Antibody Fv designs against the transposon-transfer assisting protein

The target is the transposon-transfer assisting protein: MVHFTVEEENLVCVYYKADRRRTMGRMTAALPDMDRDMQALARQTIRKLEAMTDADFEDMRFLFTDE

The starting Fv, with its heavy chain (HC) and light chain (LC) each numbered sequentially: VH: EVQLVESGGGLVQPGGSLRLSCAASGFTLKNLEMNWVRQAPGKGLEWVGEIQDYPKSETTHYAESVKGRFTISRDDSKNSLYLQMNSLKTEDTAVYYCAREEFVEFGGFPLVNGLDPWGQGTTVTVSS VL: DIVMTQTPLSLSVTPGQPASISCKSSQSLAKRNGIVHLNWVLQKPGQSPQRLIYEASRRDSGVPDRFSGSGSGTDFTLKISRVEAEDVGVYYCMQTRDDTTFGQGTKLEIK

Modelled complex:
């Protein structure tokens, strides 16, 4: 089971879009506008999202949405 | 100046194909989410699909009405977005726009803030 | 999909009078960090769509202050305090919280 820190969880929530792959895509699109520290956090978060399955992501959906 | 210009529209028979182009200037398309939106004559705006750049592969998503018939692609070296339309139907008749997903800073994050800019559109007419 | 519902679909206004357009979403457009993914887009006759309001209430560059947006969660309003001739066109609410979806549009005409 992939574990997210509070900062990583908040980042996934901010860029959440329907499913795991779209969320990664939205976060990737934002990278050029991030500062260096934020890019490092985002790249780590993307690596964790890559390491999980779509099913695992859907099981954690409530952590990434308002509901 | 940030600008998008669509081209490639025209008249085509049902069952035919067309390829639309969208040229970006004033910004780099690479890594950005780009969208196609269409508007049938006298109708409202309808989202067609998007392309996102994901580190290892491009990801595309489509409206149900065009899924399996339309394909979005990009060529970063030409700073251009494309829409390949196959098996065209009369209901695909519309003005087609490309649009960029814009990011704005909010609380230290670049966050999605809607579509800006929009191109001027290119017209596709599908009729016998 | 998040369904966007606009009312009215058509609006005929005497110049100088106010106008109000409602948009309701089937799901909240807010995120945990407080950003609201609701935009208003204007398509003037013969032109491509142009963004008018972003983040529910922020006017885009060059948009007159007679335009104001408000609302939160699922209920949003665009107001024009004094309608002018150049305001004619079709107004769409649009969300980008998830896949982009549009309201049906509200056609604004001058009486």
């Amino acid at each position: 089971m992939v574990h997210f820190t509070v900062e990583e969880e908040n980042l996934v929530c901010v860029y959440y879009k329907a499913d795991r792959r779209r969320t990664m895509g939205r976060m990737t699109a934002a990278l050029p506008d991030m500062d260096r520290d934020m890019q490092a956090l985002a790249r780590q978060t993307i690596r964790k999202l890559e390491a999980m399955t779509d099913a695992d992501f859907e099981d954690m959906r409530f952590l990434f949405t308002d509901e | 100046e940030v600008q998008l210009v669509e081209s490639g529209g025209g008249l085509v028979q049902p069952g035919g194909s067309l390829r639309l182009s969208c040229a970006a200037s004033g910004f780099t398309l690479k890594n950005l989410e780009m969208n196609w939106v269409r508007q049938a004559p006298g109708k409202g705006l309808e989202w067609v699909g998007e392309i996102q750049d994901y580190p290892k592969s491009e990801t595309t998503h489509y409206a149900e009405s065009v899924k399996g018939r339309f394909t979005i692609s990009r060529d970063d070296s030409k700073n251009s977005l494309y829409l390949q339309m196959n098996s065209l139907k009369t209901e695909d008749t519309a003005v087609y726009y490309c649009a960029r997903e814009e990011f704005v800073e909010f609380g230290g994050f670049p966050l999605v803030n809607g579509l800006d800019p929009w191109g001027q559109g290119t017209t596709v007419t599908v009729s016998s | 999909d998040i369904v966007m519902t606009q009312t009215p679909l058509s609006l005929s206004v005497t110049p100088g009078q106010p106008a109000s357009i409602s948009c309701k979403s089937s799901q909240s457009l807010a995120k945990r960090n407080g950003i609201v993914h609701l935009n208003w887009v204007l398509q003037k006759p013969g032109q491509s769509p142009q963004r008018l309001i972003y983040e529910a209430s922020r006017r885009d560059s060059g948009v007159p202050d007679r335009f104001s947006g408000s609302g939160s969660g699922t209920d949003f309003t665009l107001k024009i305090s004094r309608v002018e001739a150049e305001d004619v066109g079709v107004y769409y609410c649009m969300q980008t919280r998830d896949d982009t979806t549009f309201g049906q549009g509200t056609k604004l005409e001058i009486k």

All structures and effects on binding described here are computed, not measured.

The first design makes the change HC L111->F and ranks about level with the start. In CDR-H3, the leucine rests against target V14 and Y15, whereas the phenylalanine only grazes Y15. The larger ring makes less contact at no apparent cost, which suggests that this packing is not decisive. Leucine stays.

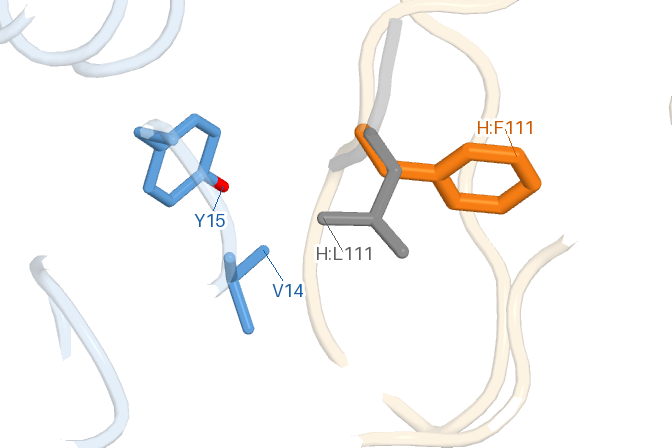
HC L111->F beside target V14 and Y15, with the old side chain in gray, the new one in orange and target residues in blue. The close-ups each come from a single predicted structure, whose polar contacts are dashed; the discussion ignores those that don't recur across predictions.

With HC N31->I/Q52->E, the predicted effect is negative. HC N31, in CDR-H1, lies at the fringe of target T28, A29 and P32, while HC Q52, in CDR-H2, hydrogen-bonds to the backbone of target R22 and leans on R22 and G25. The variant cannot be placed reliably on the target, so there are no new contacts to interpret, and neither change can be singled out.

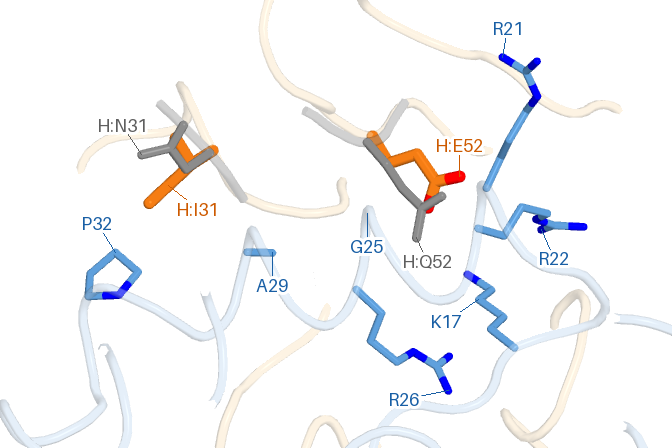
HC N31->I/Q52->E with target K17, R21, R22, G25, R26, A29 and P32.

HC D53->T scores far above the start and is carried forward. Either side chain at this CDR-H2 position only skims target G25 and T28, but the neighbours gain contacts: HC Y54 now meets target R21, and HC P55 reaches target I46 and E50. Some contacts go elsewhere, including the hydrogen bond from HC H61 to target R22. Replacing a carboxylate with a neutral, beta-branched side chain may help the loop settle against the target's helices.

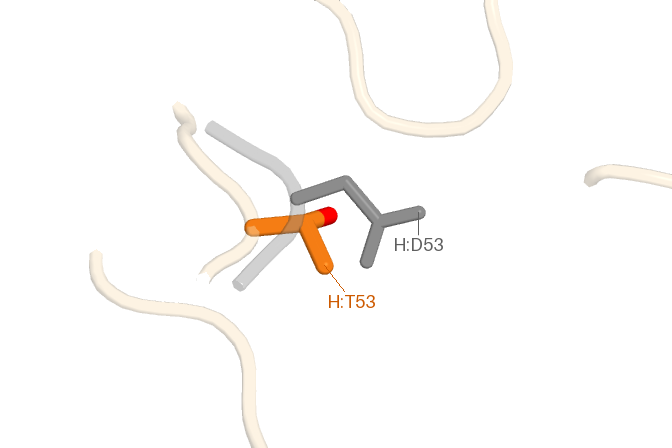
HC D53->T, with no target residue near enough to be drawn.

On that background, HC Q52->L leaves the ranking essentially unchanged and is not kept. Leucine cannot make glutamine's hydrogen bond to the target R22 backbone, but it lies more broadly across K17, R22, G25 and R26. The salt bridge from HC E101 to target R26 also drops out of this model. The added packing may offset the lost polar contacts.

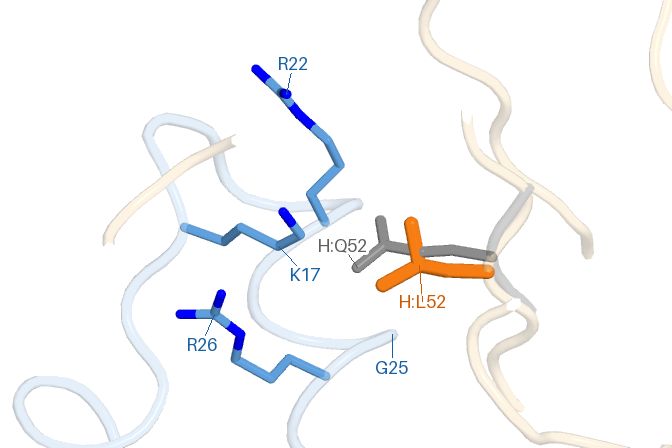
HC Q52->L among target K17, R22, G25 and R26.

HC E33->W/LC A30->R is expected to reduce affinity sharply relative to the best design so far. In CDR-H1, tryptophan trades a salt bridge with target K17 for packing against K17, R22, G25 and R26, and HC Y54 and P55 lose their recently gained contacts. In CDR-L1, arginine keeps the backbone hydrogen bond with target D66 and adds a salt bridge to it. A bulky neutral ring in so basic a patch is a plausible cause, though the paired changes leave that unproven.

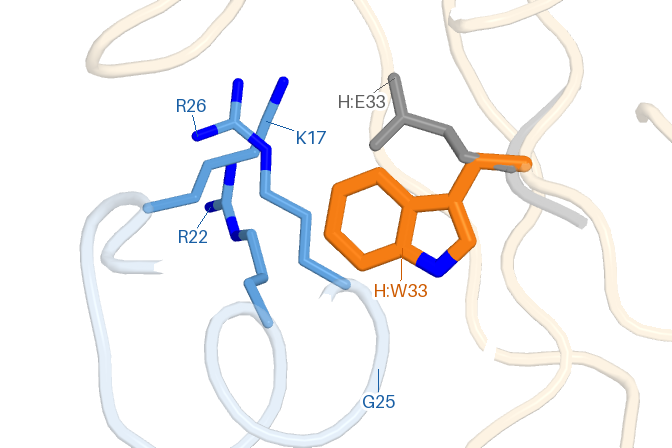
HC E33->W with target K17, R22, G25 and R26.

For HC G108->L/LC A30->S, the predicted effect is neutral, and the best design so far stands. Leucine in CDR-H3 engages target M38 no more than glycine does. Serine in CDR-L1 loses the backbone hydrogen bond with target D66, while LC N33 picks one up to the backbone of target N10, so the loop may simply exchange one anchor for another.

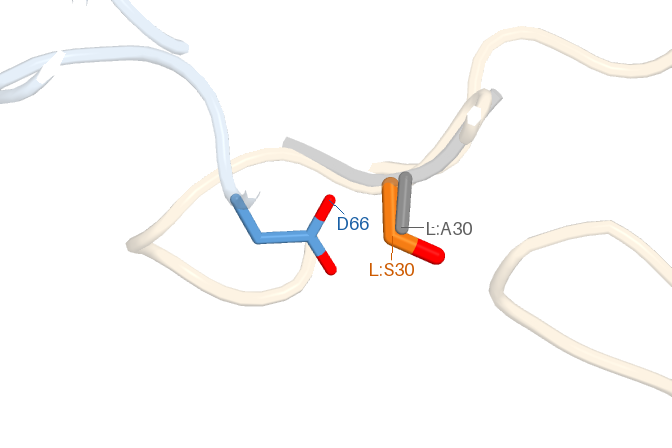
LC A30->S next to target D66.

LC I35->N/H37->A ranks better, and both changes join HC T53 in the best design so far. The isoleucine sits against target V14, which the asparagine hardly reaches. The histidine brushes target V14, Y16 and R26, and the alanine makes no consistent contact. Since contacts are only lost, they do not explain the gain. Less bulk might let CDR-L1 sit more comfortably, but neither change can take the credit alone.

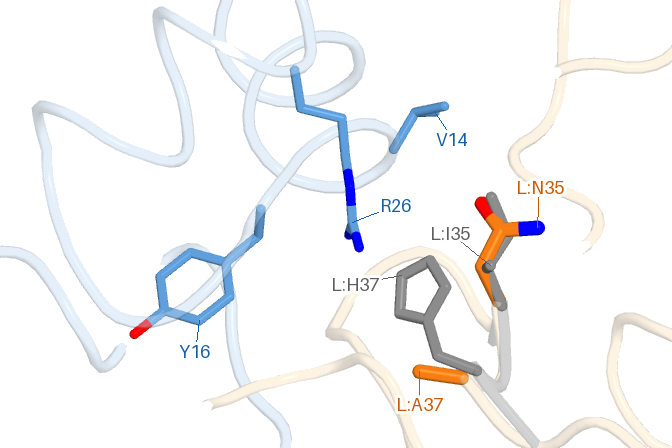
LC I35->N/H37->A with target V14, Y16 and R26.

The design with LC K31->D/D99->F scores below this new best. Aspartate in CDR-L1 removes a positive charge near target R26 and touches C13, but gives up lysine's hydrogen bond to the V14 backbone. In CDR-L3, phenylalanine lies against target A18 and R22 in place of a salt bridge to R22. The lost polar interactions may outweigh any relief of charge repulsion.

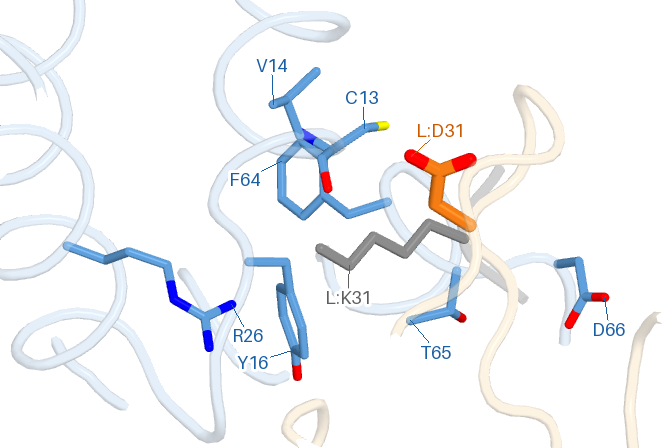
LC K31->D with target C13, V14, Y16, R26, F64, T65 and D66.

HC Y54->N/F109->I ranks alongside the best design so far and is set aside. Asparagine in CDR-H2 keeps the contact with target R21, loses M24 and gains a hydrogen bond to the G25 backbone. Isoleucine in CDR-H3 covers target V14 and M38 as phenylalanine does. Unless opposing effects cancel, neither position seems to require an aromatic ring.

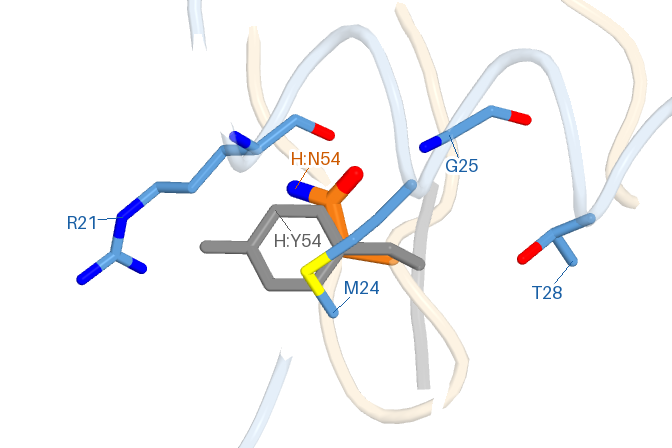
HC Y54->N beside target R21, M24, G25 and T28.

The predicted effect of LC N33->W is strongly negative. This CDR-L1 asparagine hydrogen-bonds to target N10 and contacts C13, whereas tryptophan lies against N10 and V14 without that bond. Next door, LC R32 loses its backbone hydrogen bonds with target F62 and F64 and its packing against L63. The large ring probably disturbs the loop's hold on the target's C-terminal stretch.

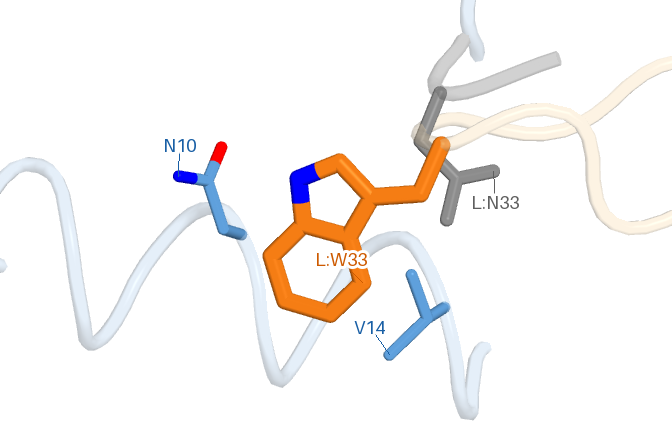
LC N33->W near target N10 and V14, with the old binder superimposed on the new pose.

HC E101->Q/V112->Q ranks far worse than the best design so far. Both original CDR-H3 residues meet target R26, the glutamate through a salt bridge and the valine through packing. HC Q112 still touches that arginine, but HC Q101 has no stable partner on the target, and LC R32 again loses contacts with target F62, L63 and F64. The missing charge, the added polarity at HC 112 or both could be responsible.

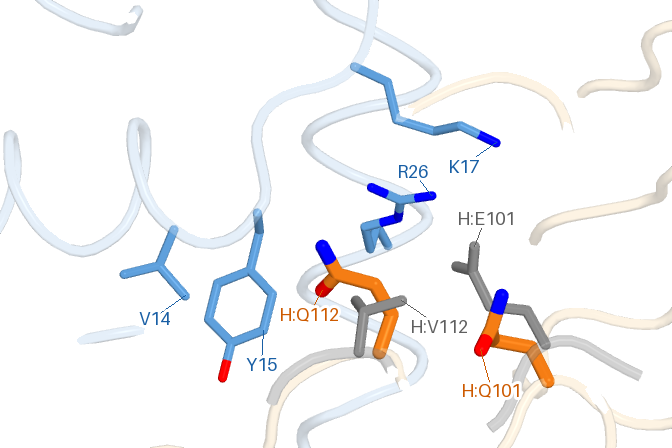
HC E101->Q/V112->Q with target V14, Y15, K17 and R26.

HC F103->W, also in CDR-H3, is expected to reduce affinity greatly. Both rings contact target Y15, R26, A29 and A30, so the immediate partners do not account for the drop. Farther off, HC P55 loses target I46, and LC R32 loses its hydrogen bond to the target T65 backbone. Perhaps the site fits phenylalanine closely and takes an indole only by shifting the Fv.

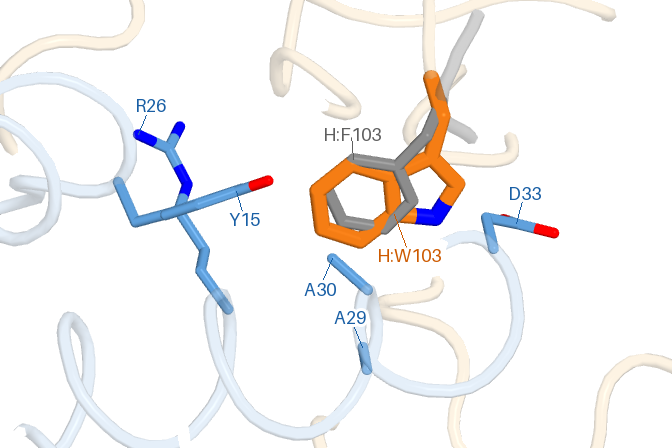
HC F103->W among target Y15, R26, A29, A30 and D33.

With HC Y54->E, the design scores below the best so far. Glutamate forms a salt bridge with target R21 but gives up tyrosine's contact with M24. Asparagine also loses M24, without a penalty in its paired design, so the charge is the likelier problem. The new bridge may not repay the cost of stripping water from a carboxylate.

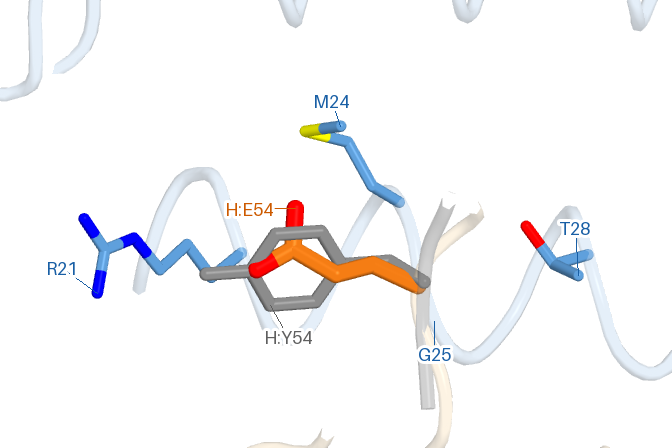
HC Y54->E beside target R21, M24, G25 and T28.

HC P55->T/LC R32->L has a negative predicted effect. Threonine in CDR-H2 keeps proline's contact with target E50 but loses I46. Leucine in CDR-L1 lies along target L63 to D66 and retains the main-chain hydrogen bond with F64, yet cannot replace arginine's bonds to the F62 and T65 backbones. Either loss could matter, as could the removal of proline's rigidity.

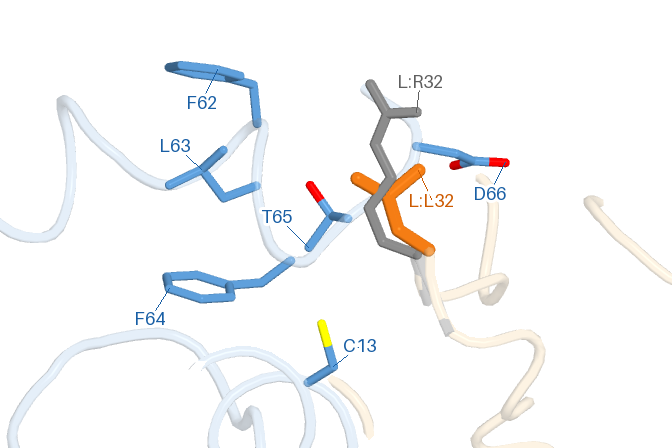
LC R32->L with target C13, F62, L63, F64, T65 and D66.

LC D98->G scores about the same as the best design so far and is not adopted. Both residues at this CDR-L3 position make only glancing contact with target K17 and A18. Neighbouring LC R97 gains a hydrogen bond and packing with target T65, to no evident benefit. This aspartate forms no salt bridge with the target, which may be why it is dispensable.

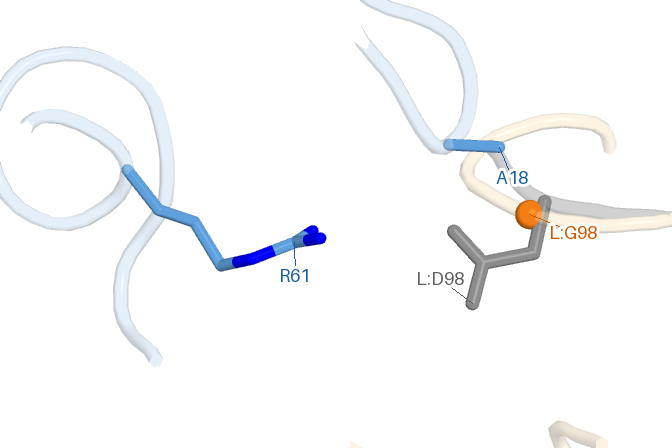
LC D98->G with target A18 and R61.

HC E33->Q ranks worse than the best design so far. Glutamine is nearly the same size as glutamate and still reaches target K17, but through a hydrogen bond in place of a salt bridge. LC R32 also loses its bond to the target T65 backbone. In line with the tryptophan design, this points to the negative charge as the useful feature at HC 33.

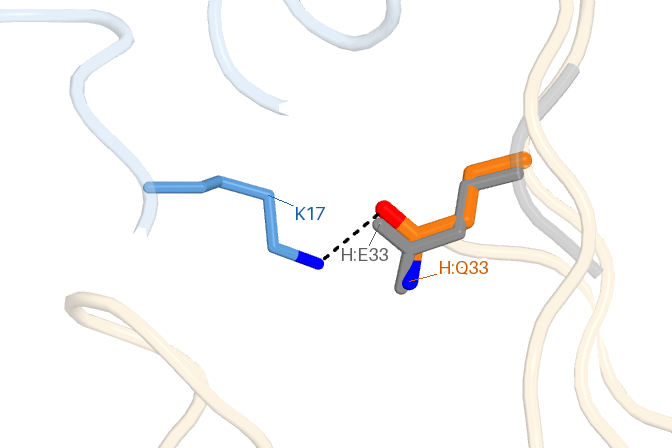
HC E33->Q next to target K17.

The best design overall carries HC D53->T and LC I35->N/H37->A, ranks far better than the start, and has an interface predicted with moderate confidence: VH: EVQLVESGGGLVQPGGSLRLSCAASGFTLKNLEMNWVRQAPGKGLEWVGEIQTYPKSETTHYAESVKGRFTISRDDSKNSLYLQMNSLKTEDTAVYYCAREEFVEFGGFPLVNGLDPWGQGTTVTVSS VL: DIVMTQTPLSLSVTPGQPASISCKSSQSLAKRNGNVALNWVLQKPGQSPQRLIYEASRRDSGVPDRFSGSGSGTDFTLKISRVEAEDVGVYYCMQTRDDTTFGQGTKLEIK

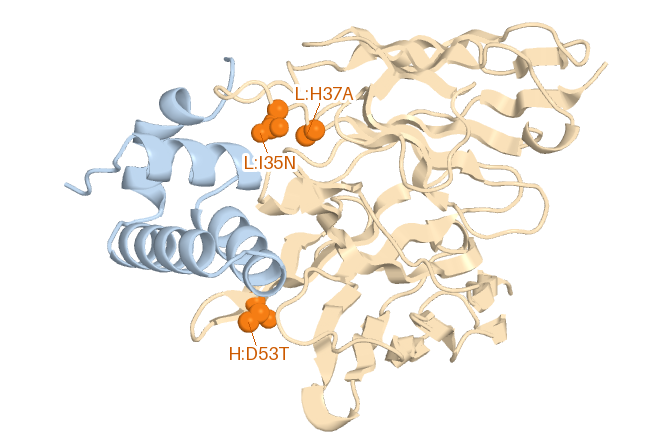
The whole final complex, with the target in pale blue, the binder in pale orange and the side chains changed by HC D53->T and LC I35->N/H37->A as orange spheres.

The predictions favor a binder that meets the target's basic patch with well-placed acids: HC E33 against target K17, HC E50 against K17 and R22, HC E101 against R26, and LC D99 against R22. The case is clearest for HC E33, since HC E101 and LC D99 change only in pairs and HC E50 is untested. Acid is not welcome everywhere, however. In CDR-H2, threonine is much preferred to aspartate at HC 53, and tyrosine is preferred to glutamate at HC 54.

Around those charges, the models favor phenylalanine at HC 103 against target Y15, R26, A29 and A30, and a small hydrogen-bonding residue at LC 33 beside target N10. Paired changes also support keeping proline at HC 55, valine at HC 112, and the long hydrogen-bond donors LC K31 and R32 that reach the target's backbone, along with asparagine and alanine at LC 35 and 37. There appears to be latitude at HC 108, 109 and 111 and at LC 98. The things to avoid are neutralizing the salt-bridging acids, placing negative charge at HC 53 or 54, and putting tryptophan at HC 103, LC 33 or, probably, HC 33.